The target is an EthD domain-containing protein from Helotiales, an order of fungi. Its binding site combines a helical surface, bearing both hydrophobic and charged side chains, with the edge of a β-sheet. The binder was a 74-residue minibinder that met this site with its first helix, its third and fourth strands and its C-terminal loop.

Target sequence: MAPLTLSAFHWRKKGLTPEEFKNHYETVHIPILQEITGDKFPKTHTRHYVVRTSDGATSDDKSNSKYKASVYAGTNAQDFDYDVYSELVFENEAKFKAFESIMFDPVLGPKINEDSVKFIDHVKMVWINISESTTARTSK

Starting binder sequence: MEIEVRVRDSAEARAVAYELLEAYRAATAGRPDEEIEEFILTVWVPGDEDAAVITERPGEFIAEPKSPGFILAA

Folding the sequences together gives this model.
């Protein structure tokens, strides 16, 4: 009955700024996903957006060459070519498989795909059976 | 187990992929992890430059669909 985690990396569709991509995912796609999956929606759905900055007001180039990942010194920005890492946590394997079956459903899957193609270039989904996570916290 | 399929469109791709994945899961259910051969499925849709690839083994599932009709944002 261990919690299960699905990791999904998403790359924004050409023609979208990082802000437009984030706004669509948060205000359009997540509500669609919640409506379609109902009580099979993951226990938590966390989006970790790569912070990207533009050096100018030009709107013609919306690619990563213009919108570079903001990384701490010594970090290779090319390791962050995706736009968002989404972490979906399910109570157990049965809950995950119910969610998965909806994504592949011949009626519901196309509805999710129809919105996905409005803002996604491609996606990589990874499920790893993570047995435990730990958190260190400041004692103050 | 390695399977490559060619389908007519993305709707068929999704249906076939799920059917084969569920068959693999059923055939391997209850077996010790070390005895389960990994599942690799490659799906080709006419007109797409890249196949959708799905890999599963005990404790790990990976899907990287690059075909527009197979993209499912999670």
């Amino acid at each position: 009955m261990a919690p299960l985690t699905l990791s999904a990396f998403h790359w924004r569709k050409k023609g979208l700024t990082p802000e437009e991509f984030k706004n669509h995912y948060e205000t359009v796609h997540i509500p669609i996903l919640q409506e379609i999956t109902g009580d099979k929606f993951p226990k938590t759905h966390t989006r970790h957006y790569v912070v990207r900055t533009s050096d100018g007001a030009t709107s013609d180039d919306k690619s990563n060459s213009k919108y570079k990942a903001s990384v701490y010194a010594g970090t290779n920005a090319q390791d962050f070519d995706y736009d968002v890492y989404s972490e979906l946590v399910f109570e157990n394997e049965a809950k995950f498989k119910a969610f998965e079956s909806i994504m592949f459903d011949p009626v519901l899957g196309p509805k999710i795909n129809e919105d996905s193609v409005k803002f996604i270039d491609h996606v990589k989904m990874v499920w790893i059976n993570i047995s435990e996570s730990t958190t260190a916290r400041t004692s103050k | 187990m390695e399977i490559e399929v060619r389908v007519r469109d993305s709707a068929e791709a999704r249906a076939v992929a799920y059917e084969l994945l569920e068959a693999y899961r059923a055939a391997t259910a209850g077996r010790p992890d070390e005895e389960i051969e990994e599942f690799i499925l490659t799906v080709w849709v006419p007109g797409d430059e890249d196949a959708a690839v799905i890999t599963e083994r005990p404790g790990e599932f990976i899907a990287e669909p690059k075909s527009p009709g197979f993209i499912l944002a999670a």

All structures and effects on binding described here were computed from predicted complexes, not measured. Each variant was compared with the parent sequence, meaning the best design up to that point.

## Variant 1: position 18

Mutating tyrosine 18 to alanine, in the binder's first helix, had a negative predicted effect. The tyrosine had rested against Ser101 and Phe104 on the target's helical surface. With alanine, the binder could not be placed reliably, so there were no new contacts to compare. A methyl group probably could not cover the surface that the ring had covered. Tyr18 was kept.

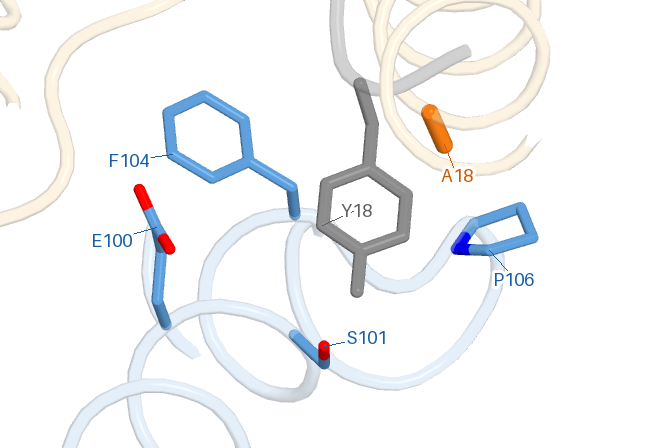
Tyrosine 18 to alanine near target Ser101 and Phe104, with the old side chain in gray, the new one in orange and target residues in blue. In every panel, a dashed line is a polar contact in that particular model; the discussion ignores those that don't recur across predictions.

## Variant 2: position 59

The modelled interaction got weaker on changing glycine 59 to isoleucine. In the loop before the binder's fourth strand, Gly59 had formed a main-chain hydrogen bond with target Asn129. The variant gave no trustworthy binding geometry. Glycine can adopt backbone angles that are difficult for a β-branched residue, so isoleucine may have distorted the approach to the target's sheet. The mutation was dropped.

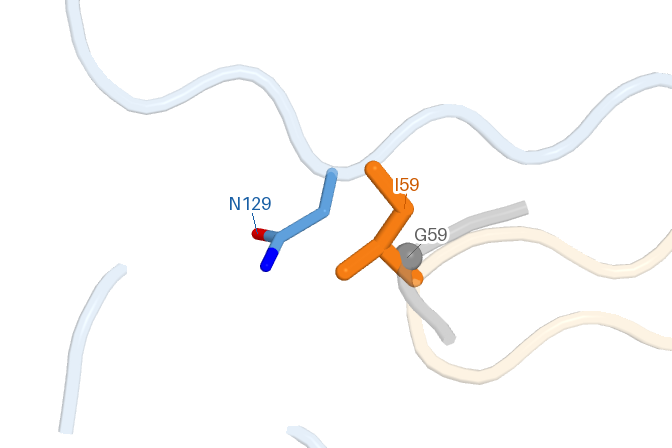
Glycine 59 to isoleucine beside target Asn129, with the variant superimposed on the earlier design's pose.

## Variant 3: position 61

Changing phenylalanine 61 to isoleucine, in the fourth strand, was predicted to weaken binding. Phe61 had held target Trp127 through both a backbone hydrogen bond and side-chain packing. Losing the aromatic contact may have mattered in this parent sequence, but the variant's complex was too uncertain to show a cause. Phe61 stayed.

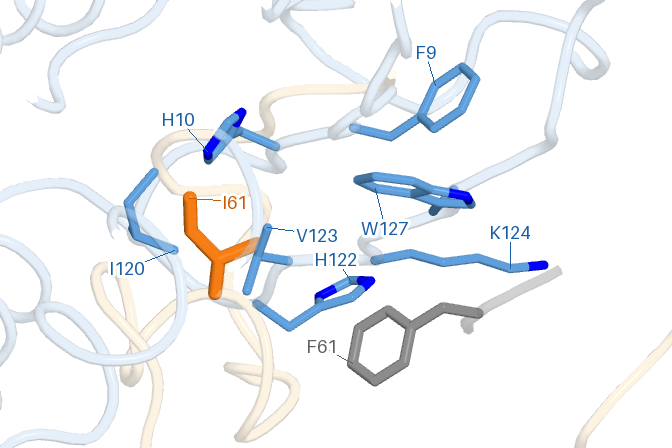
Phenylalanine 61 to isoleucine, overlaid on the earlier design's pose, with target residues including Val123, Lys124 and Trp127.

## Variant 4: position 61

For phenylalanine 61 to leucine, the predicted effect was negative. Again the binder had no dependable placement, leaving the fate of its contacts with target Trp127 unknown. Leucine lacks the β-branch of isoleucine, so branching alone seemed an unlikely explanation for the two results. The starting design remained the parent sequence.

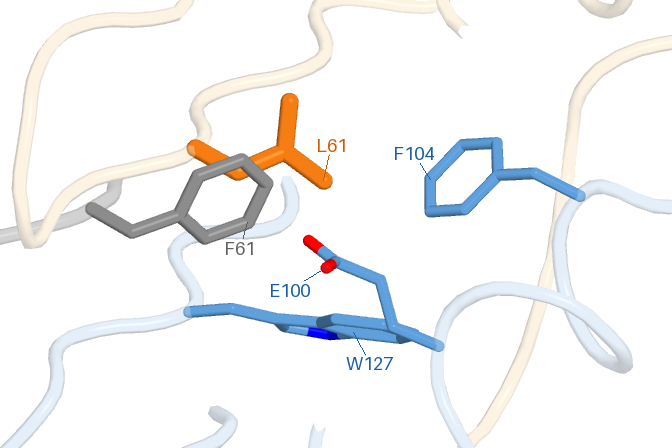
Phenylalanine 61 to leucine, with target Glu100, Phe104 and Trp127.

## Variant 5: position 14

Mutating arginine 14 to tyrosine, in the first helix, made the modelled interaction much stronger. Arginine had packed only against target Pro110. Tyrosine kept that contact, extended it to target Met103, Phe104, Gly109 and Asn113, and formed a hydrogen bond with Asn113. A rigid ring probably suited this largely nonpolar patch better than a flexible, charged chain, while its hydroxyl could satisfy the polar residue there.

The surrounding interface adjusted too. Binder Ser10 and Ala15 came against target Pro110 and Pro106, respectively, and binder Glu64 gained a salt bridge to target Lys124. The C-terminal loop gave up some contacts, including the hydrogen bond from the Gly69 backbone to target Asn113. This variant became the parent sequence.

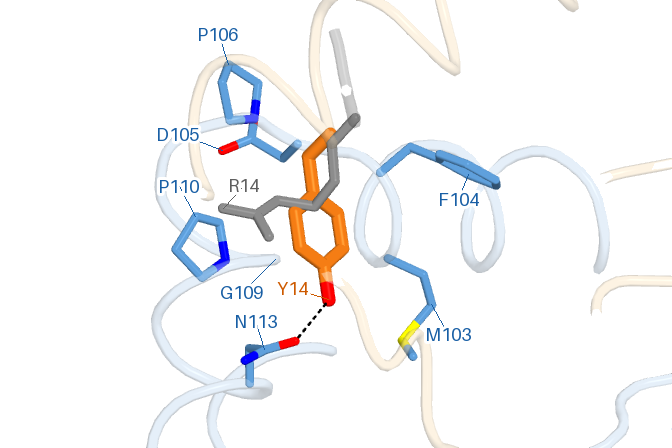
Arginine 14 to tyrosine among target Met103, Phe104, Gly109, Pro110 and Asn113.

## Variant 6: position 22

A negative predicted effect followed the mutation of glutamate 22 to tyrosine. This first-helix glutamate had formed a salt bridge with target Lys97 while lying near the like charge of target Glu100. Tyrosine replaced that repulsion with a hydrogen bond to Glu100, but sacrificed the salt bridge. Elsewhere, binder Tyr14 and Ile54 lost packing with target Asn113 and Phe104, respectively, and binder Glu64 lost its salt bridge. These losses apparently outweighed the new bond, and Glu22 was retained.

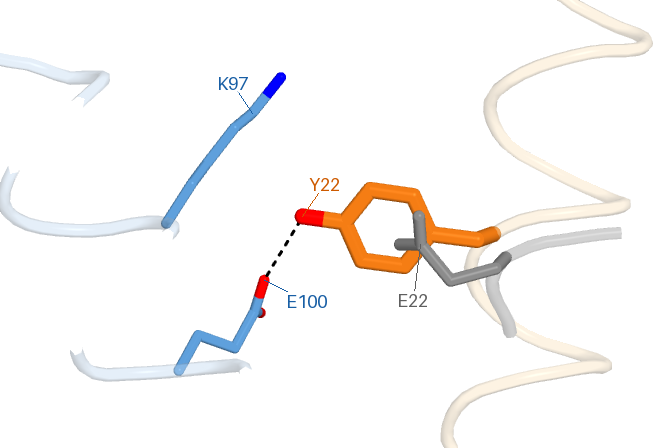
Glutamate 22 to tyrosine, with target Lys97 and Glu100.

## Variant 7: position 25

With arginine 25 to tryptophan, the modelled interaction became far weaker. Arg25, further along the first helix, had made a salt bridge to target Glu100 despite the nearby positive charge of target Lys97. Tryptophan lay against both residues and target Ser101, but offered no charge to pair with.

Although some packing was gained elsewhere, binder Tyr14 lost its hydrogen bond to target Asn113 and its contact with Met103, and binder Glu56 ended up near the similarly charged target Glu100. The bulky ring may have shifted the helix at the expense of better interactions. The parent sequence was unchanged.

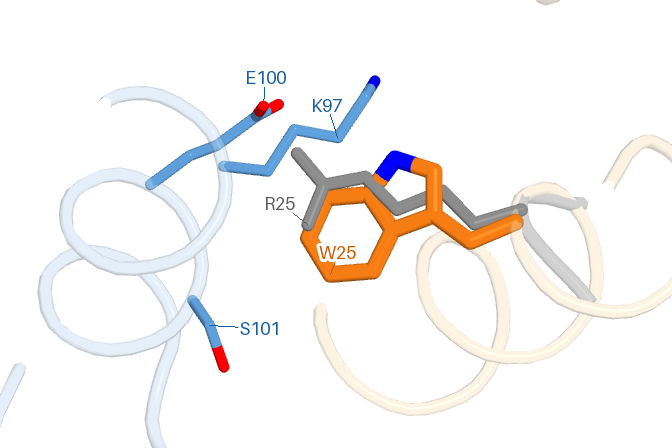
Arginine 25 to tryptophan near target Lys97, Glu100 and Ser101, with the old binder superimposed on the new pose.

## Variant 8: position 18

Changing tyrosine 18 to methionine weakened the modelled interaction. In this parent sequence, the tyrosine spanned target Glu100, Ser101 and Phe104, whereas methionine reached only Phe104. Binder Tyr14 also stopped packing against target Asn113. Together with the alanine result, this suggested that the position needed the broad face of a ring, and perhaps its hydroxyl, beyond simple hydrophobicity. Tyr18 stayed in place.

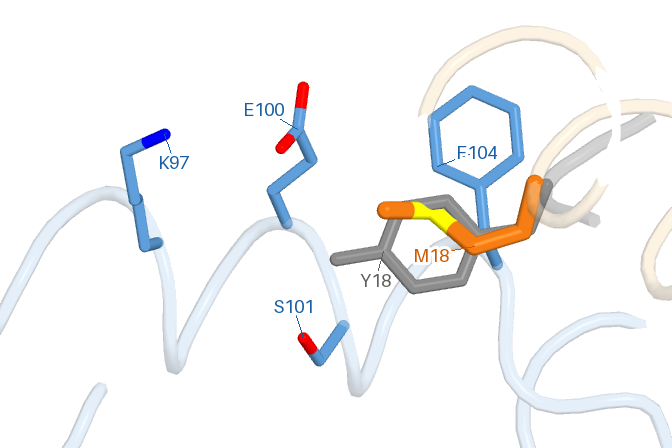
Tyrosine 18 to methionine, with target Lys97, Glu100, Ser101 and Phe104.

## Variant 9: position 65

The mutation of proline 65 to serine, in the fourth strand, had a positive predicted effect. Proline had simply leaned against target Val123, while serine formed a backbone-to-backbone hydrogen bond with it. Proline has no amide hydrogen and restricts the main chain, so removing it plausibly let the strand pair further along the target's sheet.

Binder Ile71 also exchanged a contact with target Val117 for one with Val123, and the salt bridge from binder Glu64 to target Lys124 was lost. Ser65 was carried forward with Tyr14 in the new parent sequence.

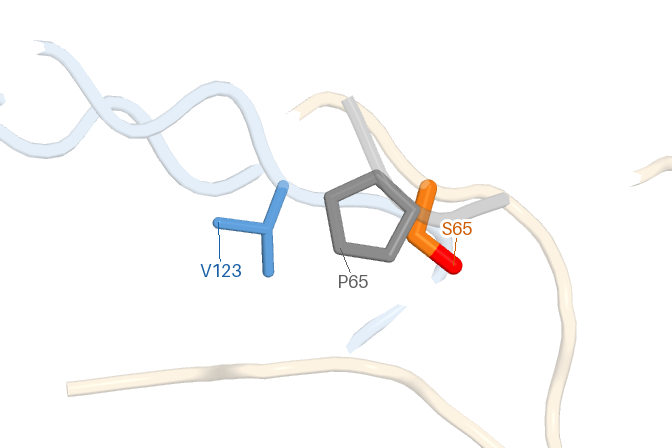
Proline 65 to serine beside target Val123.

## Variant 10: position 61

Mutating phenylalanine 61 to valine left predicted binding about the same. Valine preserved both the backbone hydrogen bond and the packing with target Trp127, so an aromatic ring was not essential here. Isoleucine and leucine had been tested before Tyr14 and Ser65 were present, and the interface may since have become more tolerant. The differing backgrounds prevented a direct ranking of the three replacements. Valine was not adopted.

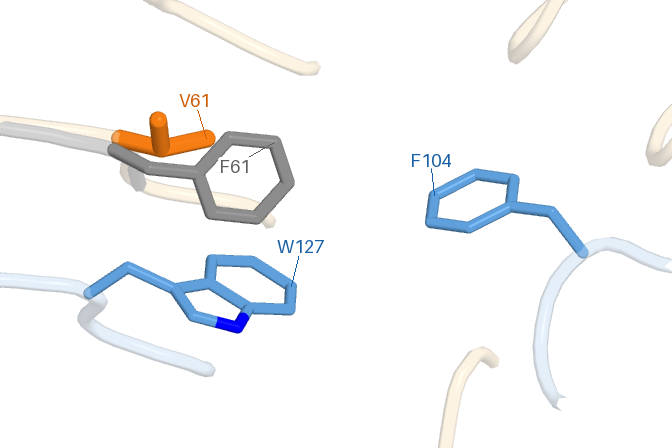
Phenylalanine 61 to valine, with target Phe104 and Trp127.

## Variant 11: position 66

The predicted effect of lysine 66 to serine was neutral. Lys66, just past the fourth strand, had lain against target His122. Serine formed a hydrogen bond to that histidine instead, as did the backbone of binder Ser65. The polar contacts may have merely compensated for the lost packing of the longer side chain. The parent sequence kept its lysine.

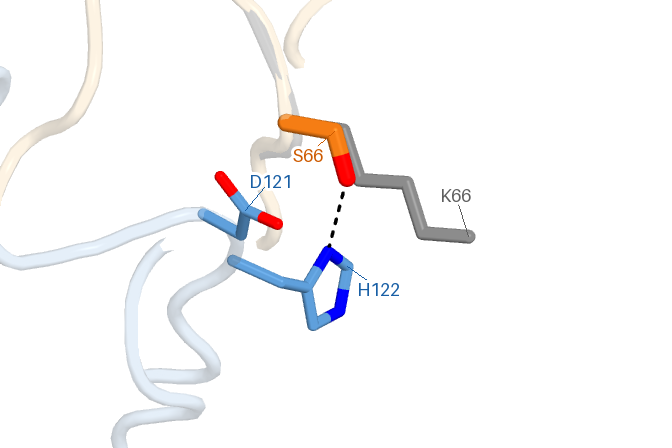
Lysine 66 to serine near target Asp121 and His122.

## Variant 12: position 25

Changing arginine 25 to histidine gave a weaker modelled interaction. Histidine, shorter and mostly uncharged, formed a hydrogen bond with target Lys97 but did not retain the salt bridge to Glu100. Binder Tyr18 also lost its packing against that glutamate. New contacts from binder Ala17, Leu21 and Phe61 to target Phe104 evidently did not compensate. Both replacements of Arg25 removed the salt bridge, which pointed to its importance. Arginine was retained.

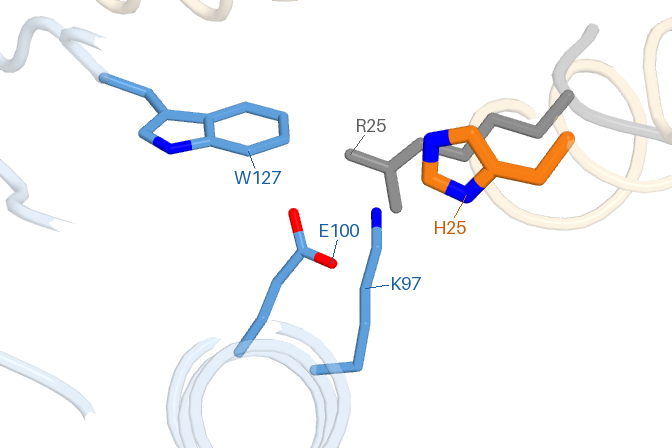
Arginine 25 to histidine, with target Lys97, Glu100 and Trp127.

## Variant 13: position 54

In the third strand, isoleucine 54 to leucine made no clear difference to predicted binding. Either side chain touched target Phe104, as might be expected of isomers with similar hydrophobicity. Binder Glu60 gained a contact with target Ile128, while binder Ile71 lost its contact with target Val123. The mutation was not carried forward.

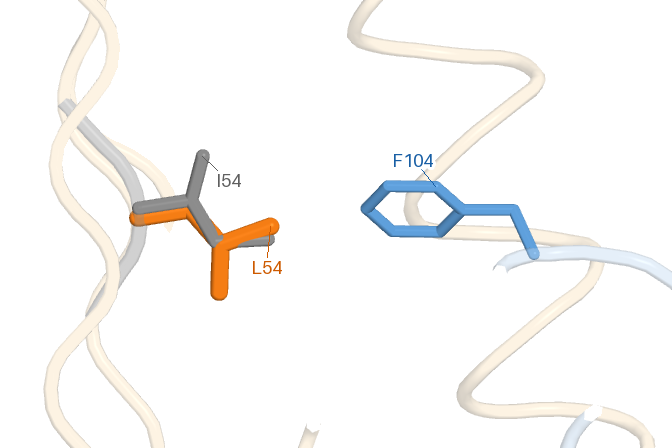
Isoleucine 54 to leucine beside target Phe104.

## Variant 14: position 64

The modelled interaction held steady on mutating glutamate 64 to tryptophan. This fourth-strand glutamate had rested against target Lys124, and the larger ring reached target Trp11 and His122 as well. Other contacts appeared, including a salt bridge from binder Lys66 to target Asp121. The contacts did not explain why these additions brought no predicted gain. Glu64 remained.

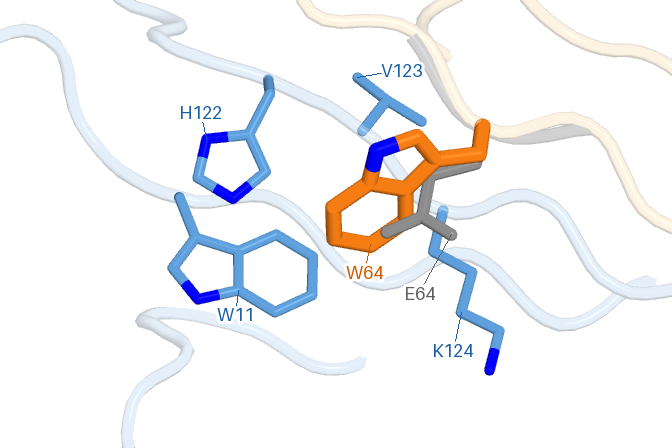
Glutamate 64 to tryptophan, with target Trp11, His122, Val123 and Lys124.

## Variant 15: position 66

Mutating lysine 66 to aspartate had essentially no predicted effect. Aspartate maintained the packing against target His122 and added a hydrogen bond to it. Positive, neutral and negative side chains had now fared alike at this loop position, suggesting that its charge mattered little. The parent sequence stayed as it was.

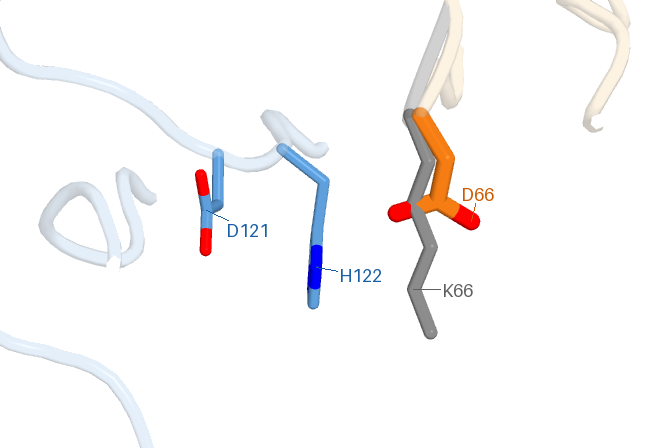
Lysine 66 to aspartate near target Asp121 and His122.

## Variant 16: position 11

With alanine 11 to serine, predicted binding was roughly unchanged. The first-helix alanine had only grazed target Pro106 and Pro110, and the serine hydroxyl formed a hydrogen bond to the backbone of Pro106. At the margin of an interface, such a bond may be worth little more than the bond to water it replaces. Ala11 was kept.

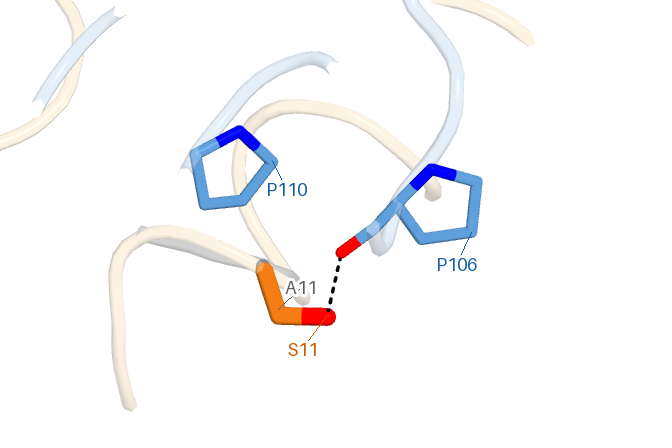
Alanine 11 to serine, with target Pro106 and Pro110.

## Variant 17: position 69

Changing glycine 69 to arginine, in the C-terminal loop, left the modelled interaction at about the same strength. Both residues made only glancing contact with target Asn113, so the long side chain apparently found no useful partner. Binder Ile71 lost its contact with target Val123 without evident cost. The mutation was not retained.

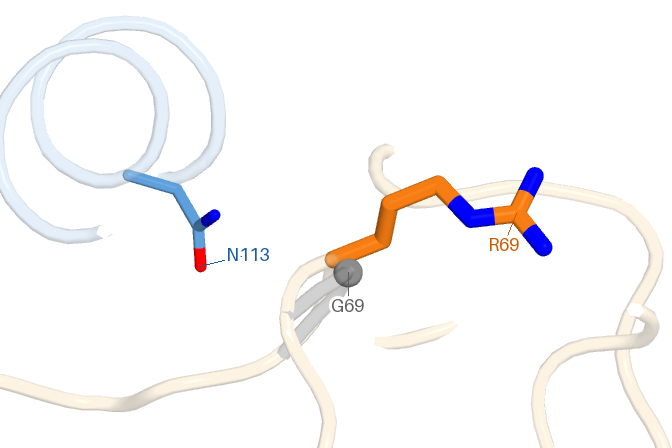
Glycine 69 to arginine near target Asn113.

## The resulting design

The best design was variant 9, which combined arginine 14 to tyrosine with proline 65 to serine. Its modelled interaction was far stronger than that of the starting design, and its interface was predicted with confidence.

Final binder sequence: MEIEVRVRDSAEAYAVAYELLEAYRAATAGRPDEEIEEFILTVWVPGDEDAAVITERPGEFIAESKSPGFILAA

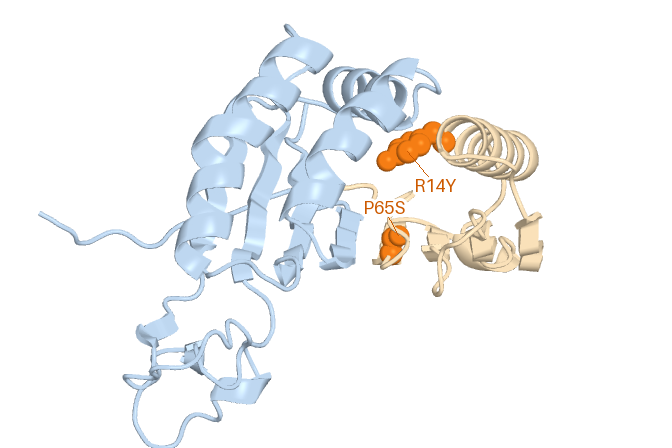
The whole final complex, with the target in pale blue, the binder in pale orange and the mutated side chains, Tyr14 and Ser65, as orange spheres.

## What the target wants from a binder

On the binder's first helix, the predictions favored tyrosines at positions 14 and 18, both against target Phe104. In the final model, each combined broad packing with a hydrogen bond, Tyr14 to target Asn113 and Tyr18 to target Glu100. Further along, they favored charged side chains, with Glu22 and Arg25 facing target Lys97 and Glu100. Along the sheet edge, they favored a backbone free to pair: binder positions 59, 61, 63 and 65 bonded to target Asn129, Trp127, Met125 and Val123, with glycine preferred over isoleucine at 59 and serine over proline at 65. Phenylalanine was the safest choice at 61, although valine was tolerated in the improved background.

The predictions argued against removing the ring at binder position 18, adding bulk at 59, or exchanging the charges at 22 and 25 for aromatic side chains. Position 54 accepted either isoleucine or leucine, and positions 11, 64, 66 and 69 tolerated the mutations tested, but extra contacts at these sites did not strengthen the modelled interaction.